Side-chain changes in a minibinder against an anti-anti-sigma factor

The binder covered a surface of the Catenuloplanes atrovinosus anti-anti-sigma factor formed by two helices and the loops beside them. Part of this surface was nonpolar, with alanine, valine, isoleucine and phenylalanine side chains, while the rest offered aspartates, a threonine and an arginine. Nothing was measured in a laboratory: every structure and every effect described here came from computational prediction.

Target sequence: MTMSFTGDLDTDTAQEFSAAVLRTVDAHREPSVRIDLADVDFLAAAGVRALRHCQQYATGQGRRLVVCNPQPSVRHVLEIAAALDLLETAG

Starting binder, 86 residues: SASEEYKKLSKKEKRKLIEEMMKKAAEYIEEFKKKGLPSEILERYLKEAKKSFKKAKKADDEEGLNALLEDLDHFLSYMRATLAAN

Folding the sequences together gives this model.
């Protein structure tokens, strides 16, 4: 299952983003969830924390959550935040 | 770990440490600029961290302070390592 997001993942949007992901995880039974960041233009530290929260929630439910398709700037933030481990191996 | 040590601090001590870490981050960003290294993303990252700090203080959100301390620890470590390599 793949979820897509557009715009910025920052202090103002992180909570709504997290809530939407958790509702989707709860509504589906697939063992894997992929968060497609292709249309995300900026990722703040708050957004990284939201992604980790979603991943931890999915793991607690026996599911795997990974991130894919980060634009170069977003990938750079994942490096800054020591969060490259969130990426799908091929991605 | 460093994040466990931060949790032992009082809220007042956490706020003071966050302010000091943000000041240090600004100093490292100036070093990036002096070396001609990309710095615009770092400035935007710091600006967002300052916004998160303001929200955490207003809400008296100690868990938010803990998260910021961890974020800033990673940020400072990244900048230190990058400056040392360049």
């Amino acid at each position: 299952m793949t979820m897509s997001f557009t715009g910025d993942l920052d202090t103002d949007t992180a909570q709504e983003f997290s809530a939407a992901v958790l509702r989707t995880v709860d509504a589906h039974r697939e063992p894997s969830v992929r968060i497609d960041l292709a249309d995300v233009d900026f990722l703040a530290a708050a957004g990284v924390r939201a992604l980790r929260h979603c991943q931890q929630y999915a793991t607690g439910q026996g599911r795997r959550l990974v991130v894919c398709n980060p634009q170069p700037s977003v990938r750079h933030v994942l490096e800054i935040a020591a969060a490259l481990d969130l990426l799908e191996t091929a991605g | 770990s460093a994040s466990e040590e931060y949790k032992k601090l009082s809220k007042k001590e956490k706020r003071k440490l966050i302010e000091e870490m943000m000041k240090k981050a600004a100093e490292y960003i100036e070093e990036f600029k002096k070396k001609g290294l990309p710095s615009e993303i770092l400035e935007r990252y710091l600006k967002e961290a300052k916004k998160s700090f303001k929200k955490a203080k207003k809400a008296d959100d100690e868990e938010g302070l803990n998260a910021l301390l961890e974020d800033l620890d990673h940020f400072l470590s990244y900048m230190r390592a990058t400056l040392a390599a360049n």

The binder met this surface with its third and fourth helices. Each variant was made from the running best, initially the starting design, and compared with it.

The first variant was E48Q. In the third helix, Glu48 hydrogen-bonded to the target's Thr11, lay against Phe42 and Ala44, and sat near the like charge of Asp10. The ranking was essentially unchanged, and the change was dropped. Glutamine kept the hydrogen bonds without the charge, suggesting that any repulsion from Asp10 cost little.

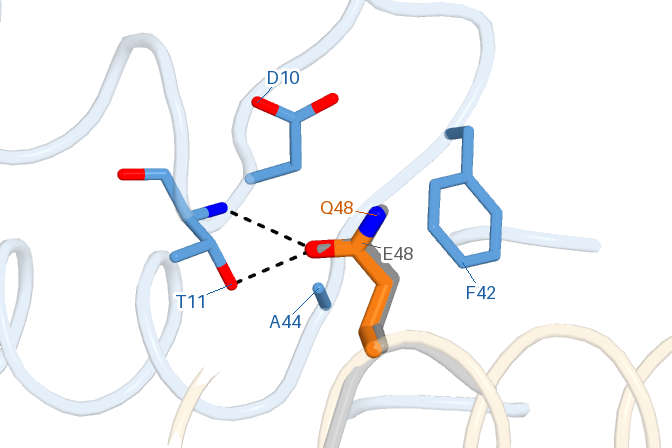
E48Q, with the old side chain gray, the new one orange, and target residues Asp10, Thr11, Phe42 and Ala44 blue. In every panel, a dashed line is a polar contact in that particular model; the text counts only contacts that most of the models share.

I41A shortened a third-helix isoleucine that rested on the target's Phe42 and Val77. This variant was predicted to bind much more weakly. Alanine only grazed the target's His76, and was probably too small to cover the nonpolar surface beneath it.

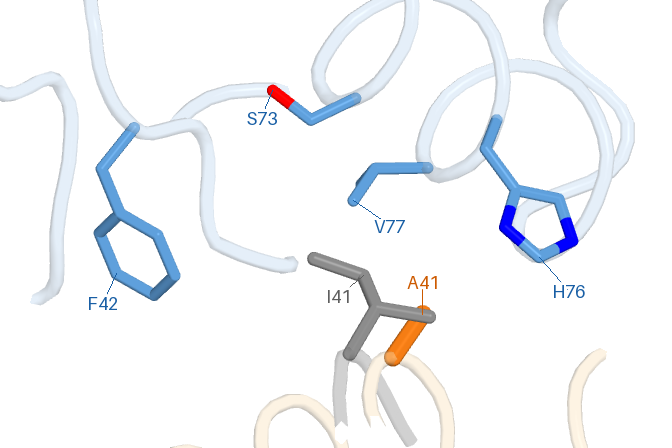
I41A beside target Phe42, Ser73, His76 and Val77.

E48R reversed the charge of the glutamate that bonded to the target's Thr11 near Asp10. It ranked far lower. Arginine formed salt bridges with the target's Asp8 and Asp10 but gave up the hydrogen bonds to Thr11. The binder's Arg44 also lost its bridge to Asp8, though that had happened harmlessly with E48Q. The missing Thr11 bonds or the extra bulk were therefore likelier causes.

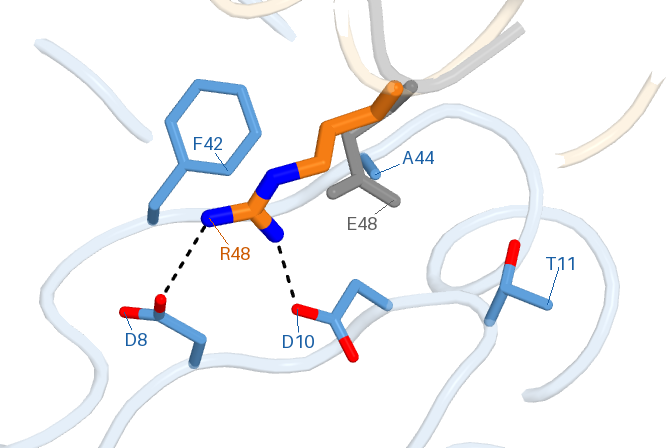
E48R among target Asp8, Asp10, Thr11, Phe42 and Ala44.

In the fourth helix, F75A removed a ring that leaned on the target's Ile80. The predicted effect was neutral, and phenylalanine stayed. Alanine scarcely reached Ile80, so the ring apparently offered little net benefit.

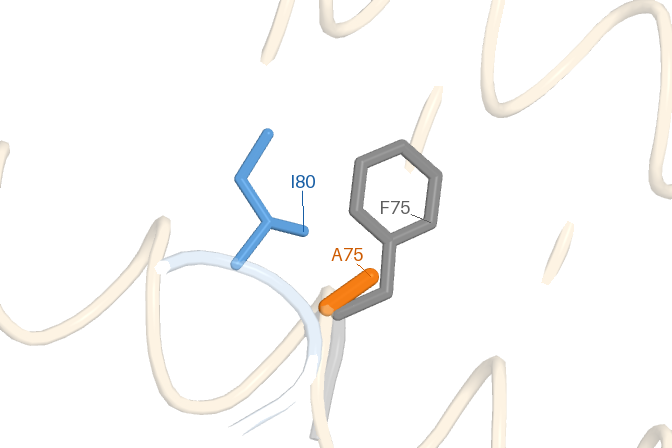
F75A next to target Ile80.

I41M put a flexible, unbranched side chain where isoleucine touched the target's Phe42 and Val77. It ranked lower, though less severely than I41A. Methionine retained only Val77, and the binder's Leu42 came away from the target's Ile80. Shape seemed to matter here along with hydrophobicity.

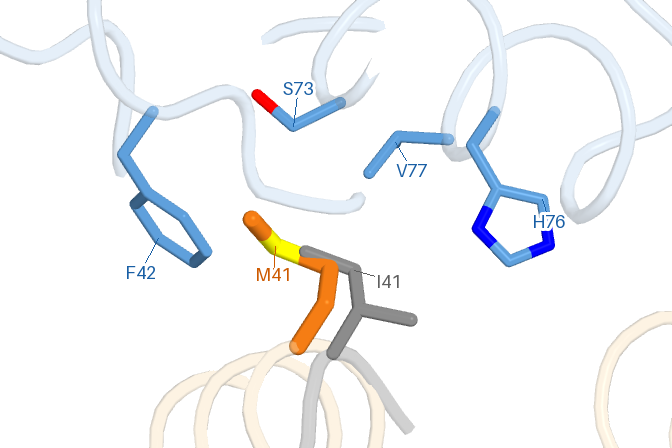
I41M with target Phe42, Ser73, His76 and Val77.

F75M offered another replacement for the ring on the target's Ile80. The variant was predicted to bind more tightly and became the running best. Methionine touched the same residue, so the contacts did not explain the gain, although a flexible chain may have fitted better than either a rigid ring or a methyl group.

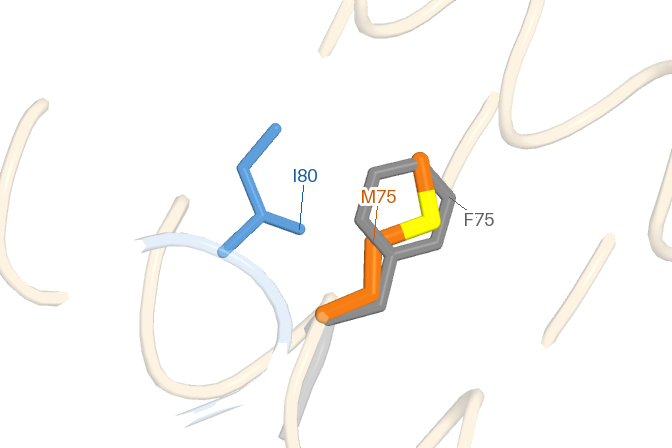
F75M alongside target Ile80.

D71S replaced a fourth-helix aspartate that contacted the target's Ala45 and formed a salt bridge with Arg49. The predicted effect was positive, and serine was carried forward. The bridge vanished and serine only brushed Ala45. Meanwhile the binder's Tyr45 gained the target's Ala44, and Ile41 moved from the target's Phe42 and Val77 to Ser73. Burying a carboxylate beside a nonpolar surface may have cost more than the bridge repaid.

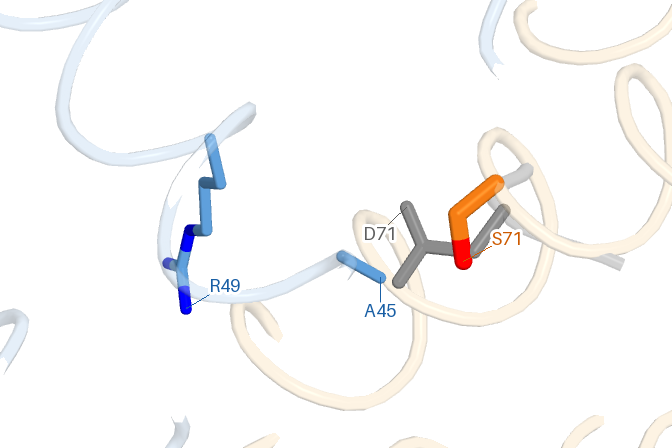
D71S near target Ala45 and Arg49.

K11I altered a second-helix lysine that had no lasting contact with the target. The variant ranked level with the running best and was set aside. Isoleucine also stayed clear of the interface, which probably explained the indifference.

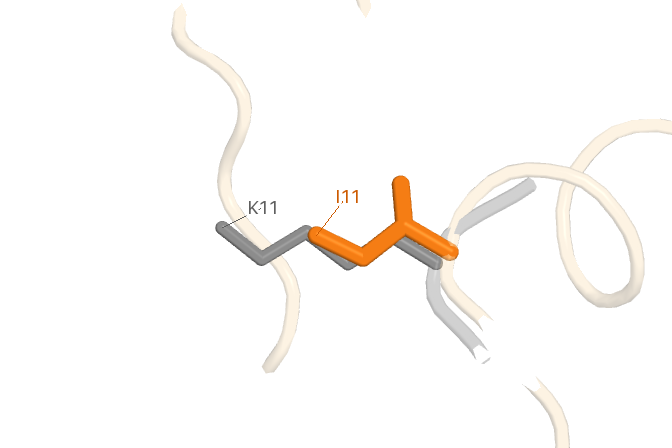
K11I, with no target residue near enough to be drawn.

L42R/R44Y/E63Q combined three changes. The binder's Leu42 had touched the target's Ile80, Arg44 had bridged to Asp8 and lain against Phe42, and Glu63 had skimmed Arg49. The variant ranked far lower, and no reliable bound arrangement emerged. A charge placed against Ile80 and the loss of Asp8's partner were plausible causes, but no change was tested alone.

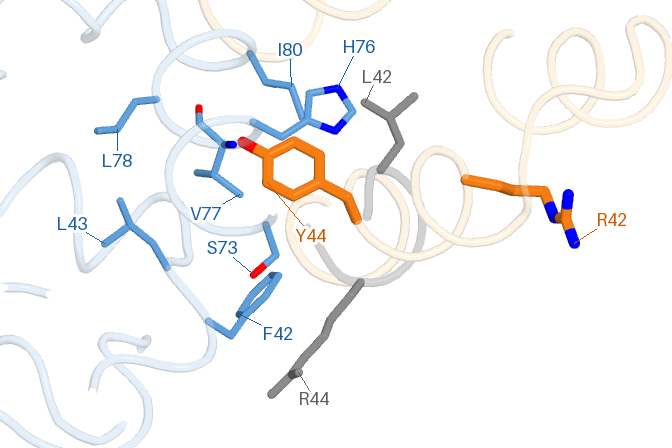
R44Y and L42R, overlaid on the earlier design's pose, with target Phe42, Val77, Ile80 and their neighbors.

R44K/Y45F/H74P again altered the arginine paired with the target's Asp8. It also replaced Tyr45, which covered the target's Ala44, Ala45, Val77 and Ile80, and His74, which touched Ala81 and Ala82 and hydrogen-bonded to the Ala81 backbone. Predicted binding was much weaker. Lysine missed Asp8, phenylalanine missed Ile80, and proline made no hydrogen bond. Any of these losses could have contributed.

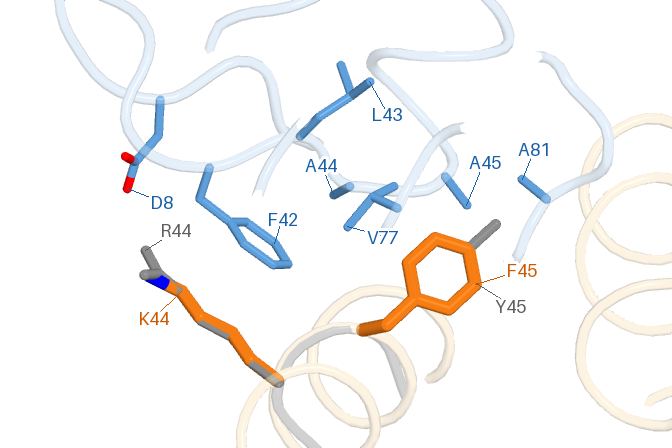
Y45F and R44K with target residues including Asp8, Phe42, Ala44, Ala45 and Val77.

Y45D/E48P/M75F changed the tyrosine on the target's nonpolar patch, the glutamate bonded to Thr11 and the methionine on Ile80. The predicted effect was strongly negative, and the binder could not be placed with confidence. The variant put a charge against nonpolar residues, introduced proline into a helix and undid an earlier gain, so the blame could not be apportioned.

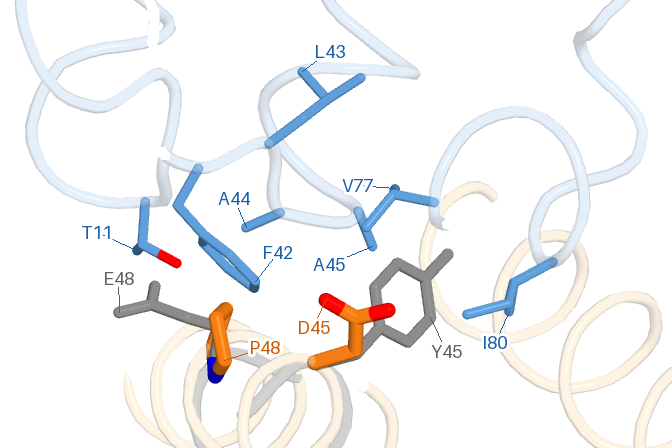
Y45D and E48P, superimposed on the earlier design's pose, near target Thr11, Phe42, Ala44, Ala45, Val77 and Ile80.

H74P was then tried alone, replacing the histidine that met the target's Ala81 and Ala82. It ranked lower. Proline still touched Ala81 but lost Ala82 and the hydrogen bond, and it may have distorted the fourth helix. The drop was smaller than for R44K/Y45F/H74P, implying that the other changes there had added to the damage.

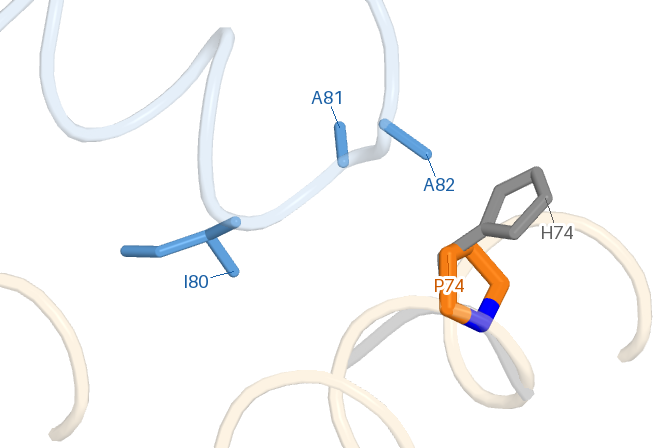
H74P beside target Ile80, Ala81 and Ala82.

K55R replaced a third-helix lysine that now only just reached the target's Thr11. The ranking held steady, and the change was not adopted. Arginine lay against Thr11 and bridged to Asp12, but a salt bridge exposed to water often yields little.

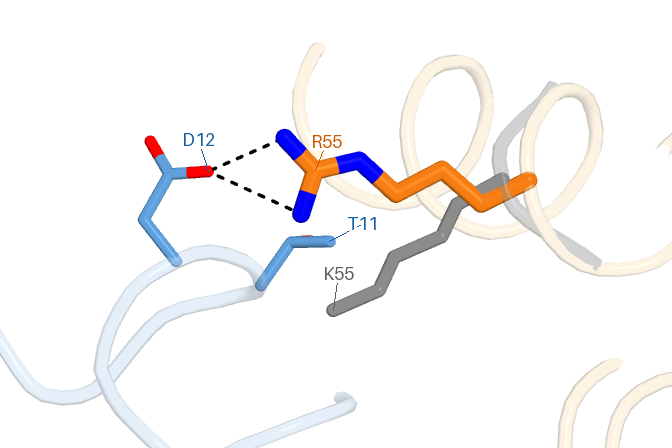
K55R with target Thr11 and Asp12.

Y45E substituted a carboxylate for the ring spanning the target's Ala44, Ala45, Val77 and Ile80. The variant was predicted to bind far more weakly. Glutamate hydrogen-bonded to the Ala45 backbone and still touched Ala44 and Val77, but lost Ile80. That bond apparently could not compensate for removing broad nonpolar coverage and partly burying a charge.

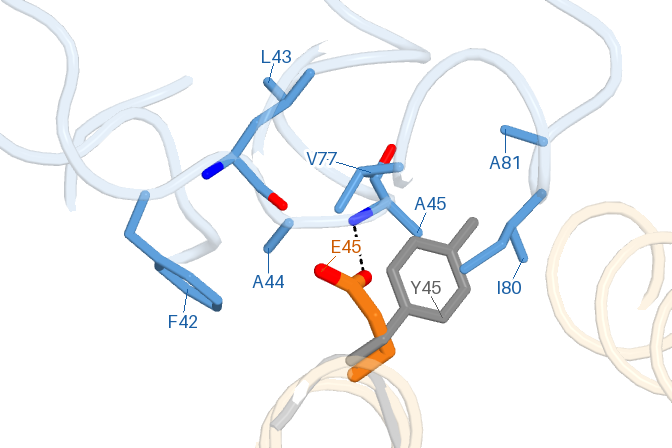
Y45E over target Ala44, Ala45, Val77, Ile80 and nearby residues.

S52E lengthened a third-helix serine that hydrogen-bonded to the target's Thr11. The predicted effect was negligible, and the running best stood. Glutamate still touched Thr11 but exchanged the hydrogen bond for a salt bridge with the target's Arg49, seemingly an even trade.

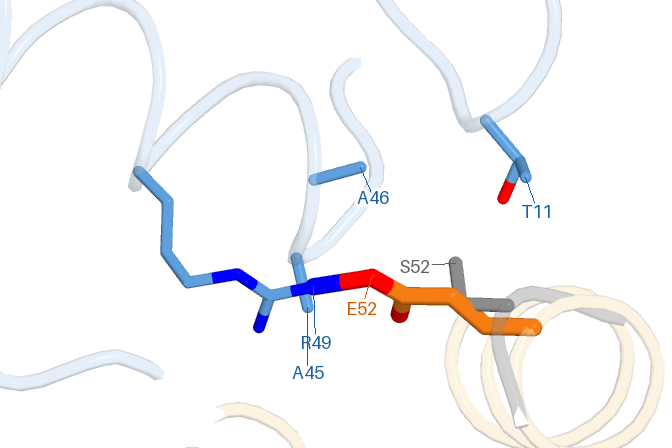
S52E with target Thr11, Ala45, Ala46 and Arg49.

E40D/S52E/K55R changed the serine and lysine beside the target's Thr11, together with a glutamate that made no steady contact. It ranked higher and became the running best. Glu52 now both hydrogen-bonded to Thr11 and bridged to the target's Arg49, while touching Ala46. Arg55 rested on Thr11 near the like charge of Arg49, and Asp40 stayed off the target. The binder's Asp61 also paired with Arg49, whereas Glu48 lost its bonds to Thr11. Since S52E and K55R had each been neutral alone, they may have cooperated, though a role for E40D could not be excluded.

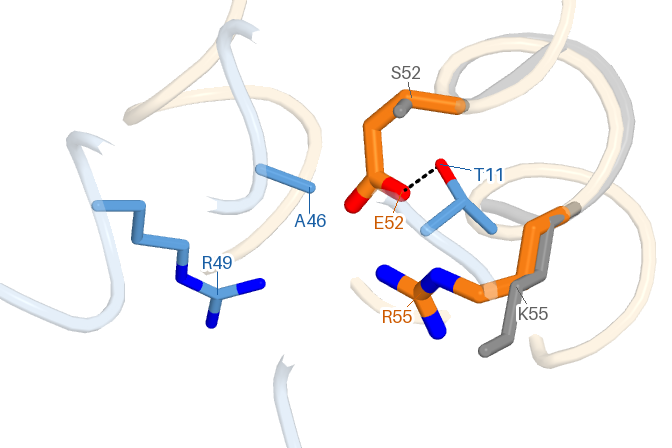
S52E and K55R with target Thr11, Ala46 and Arg49.

This variant was the best overall. Carrying E40D/S52E/K55R/D71S/F75M, it ranked far higher than the starting design and had a confidently predicted interface.

Final binder: SASEEYKKLSKKEKRKLIEEMMKKAAEYIEEFKKKGLPSDILERYLKEAKKEFKRAKKADDEEGLNALLESLDHMLSYMRATLAAN

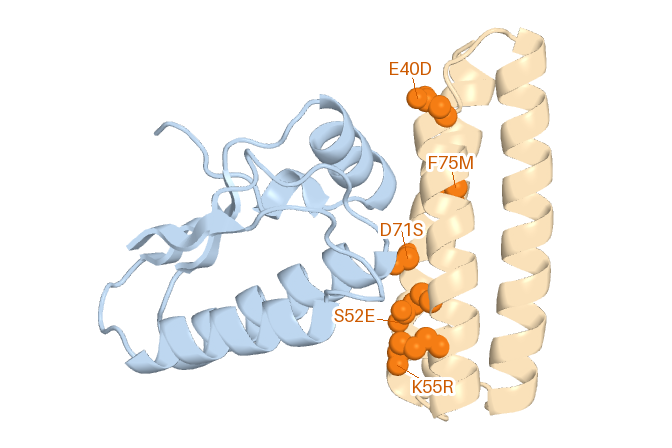
The final complex, with the target pale blue, the binder pale orange and side chains that differ from the start as orange spheres.

The predictions favored a binder that covered the target's nonpolar patch with an aromatic ring at position 45 and a branched isoleucine at 41. Against the target's Ile80 they preferred methionine at 75, with Leu42 and Tyr78 retained alongside, although neither was tested alone. Histidine suited position 74 better than proline, and a small, neutral serine suited 71 better than aspartate.

At the polar edge, the favored design paired Arg44 with the target's Asp8 and set Glu52 and Arg55 by Thr11 and Arg49, while position 48 accepted glutamate or glutamine. The predictions argued against a charge at 45, alanine or methionine at 41, arginine at 48 and proline in the contacting helices. A new salt bridge alone was no assurance of tighter predicted binding.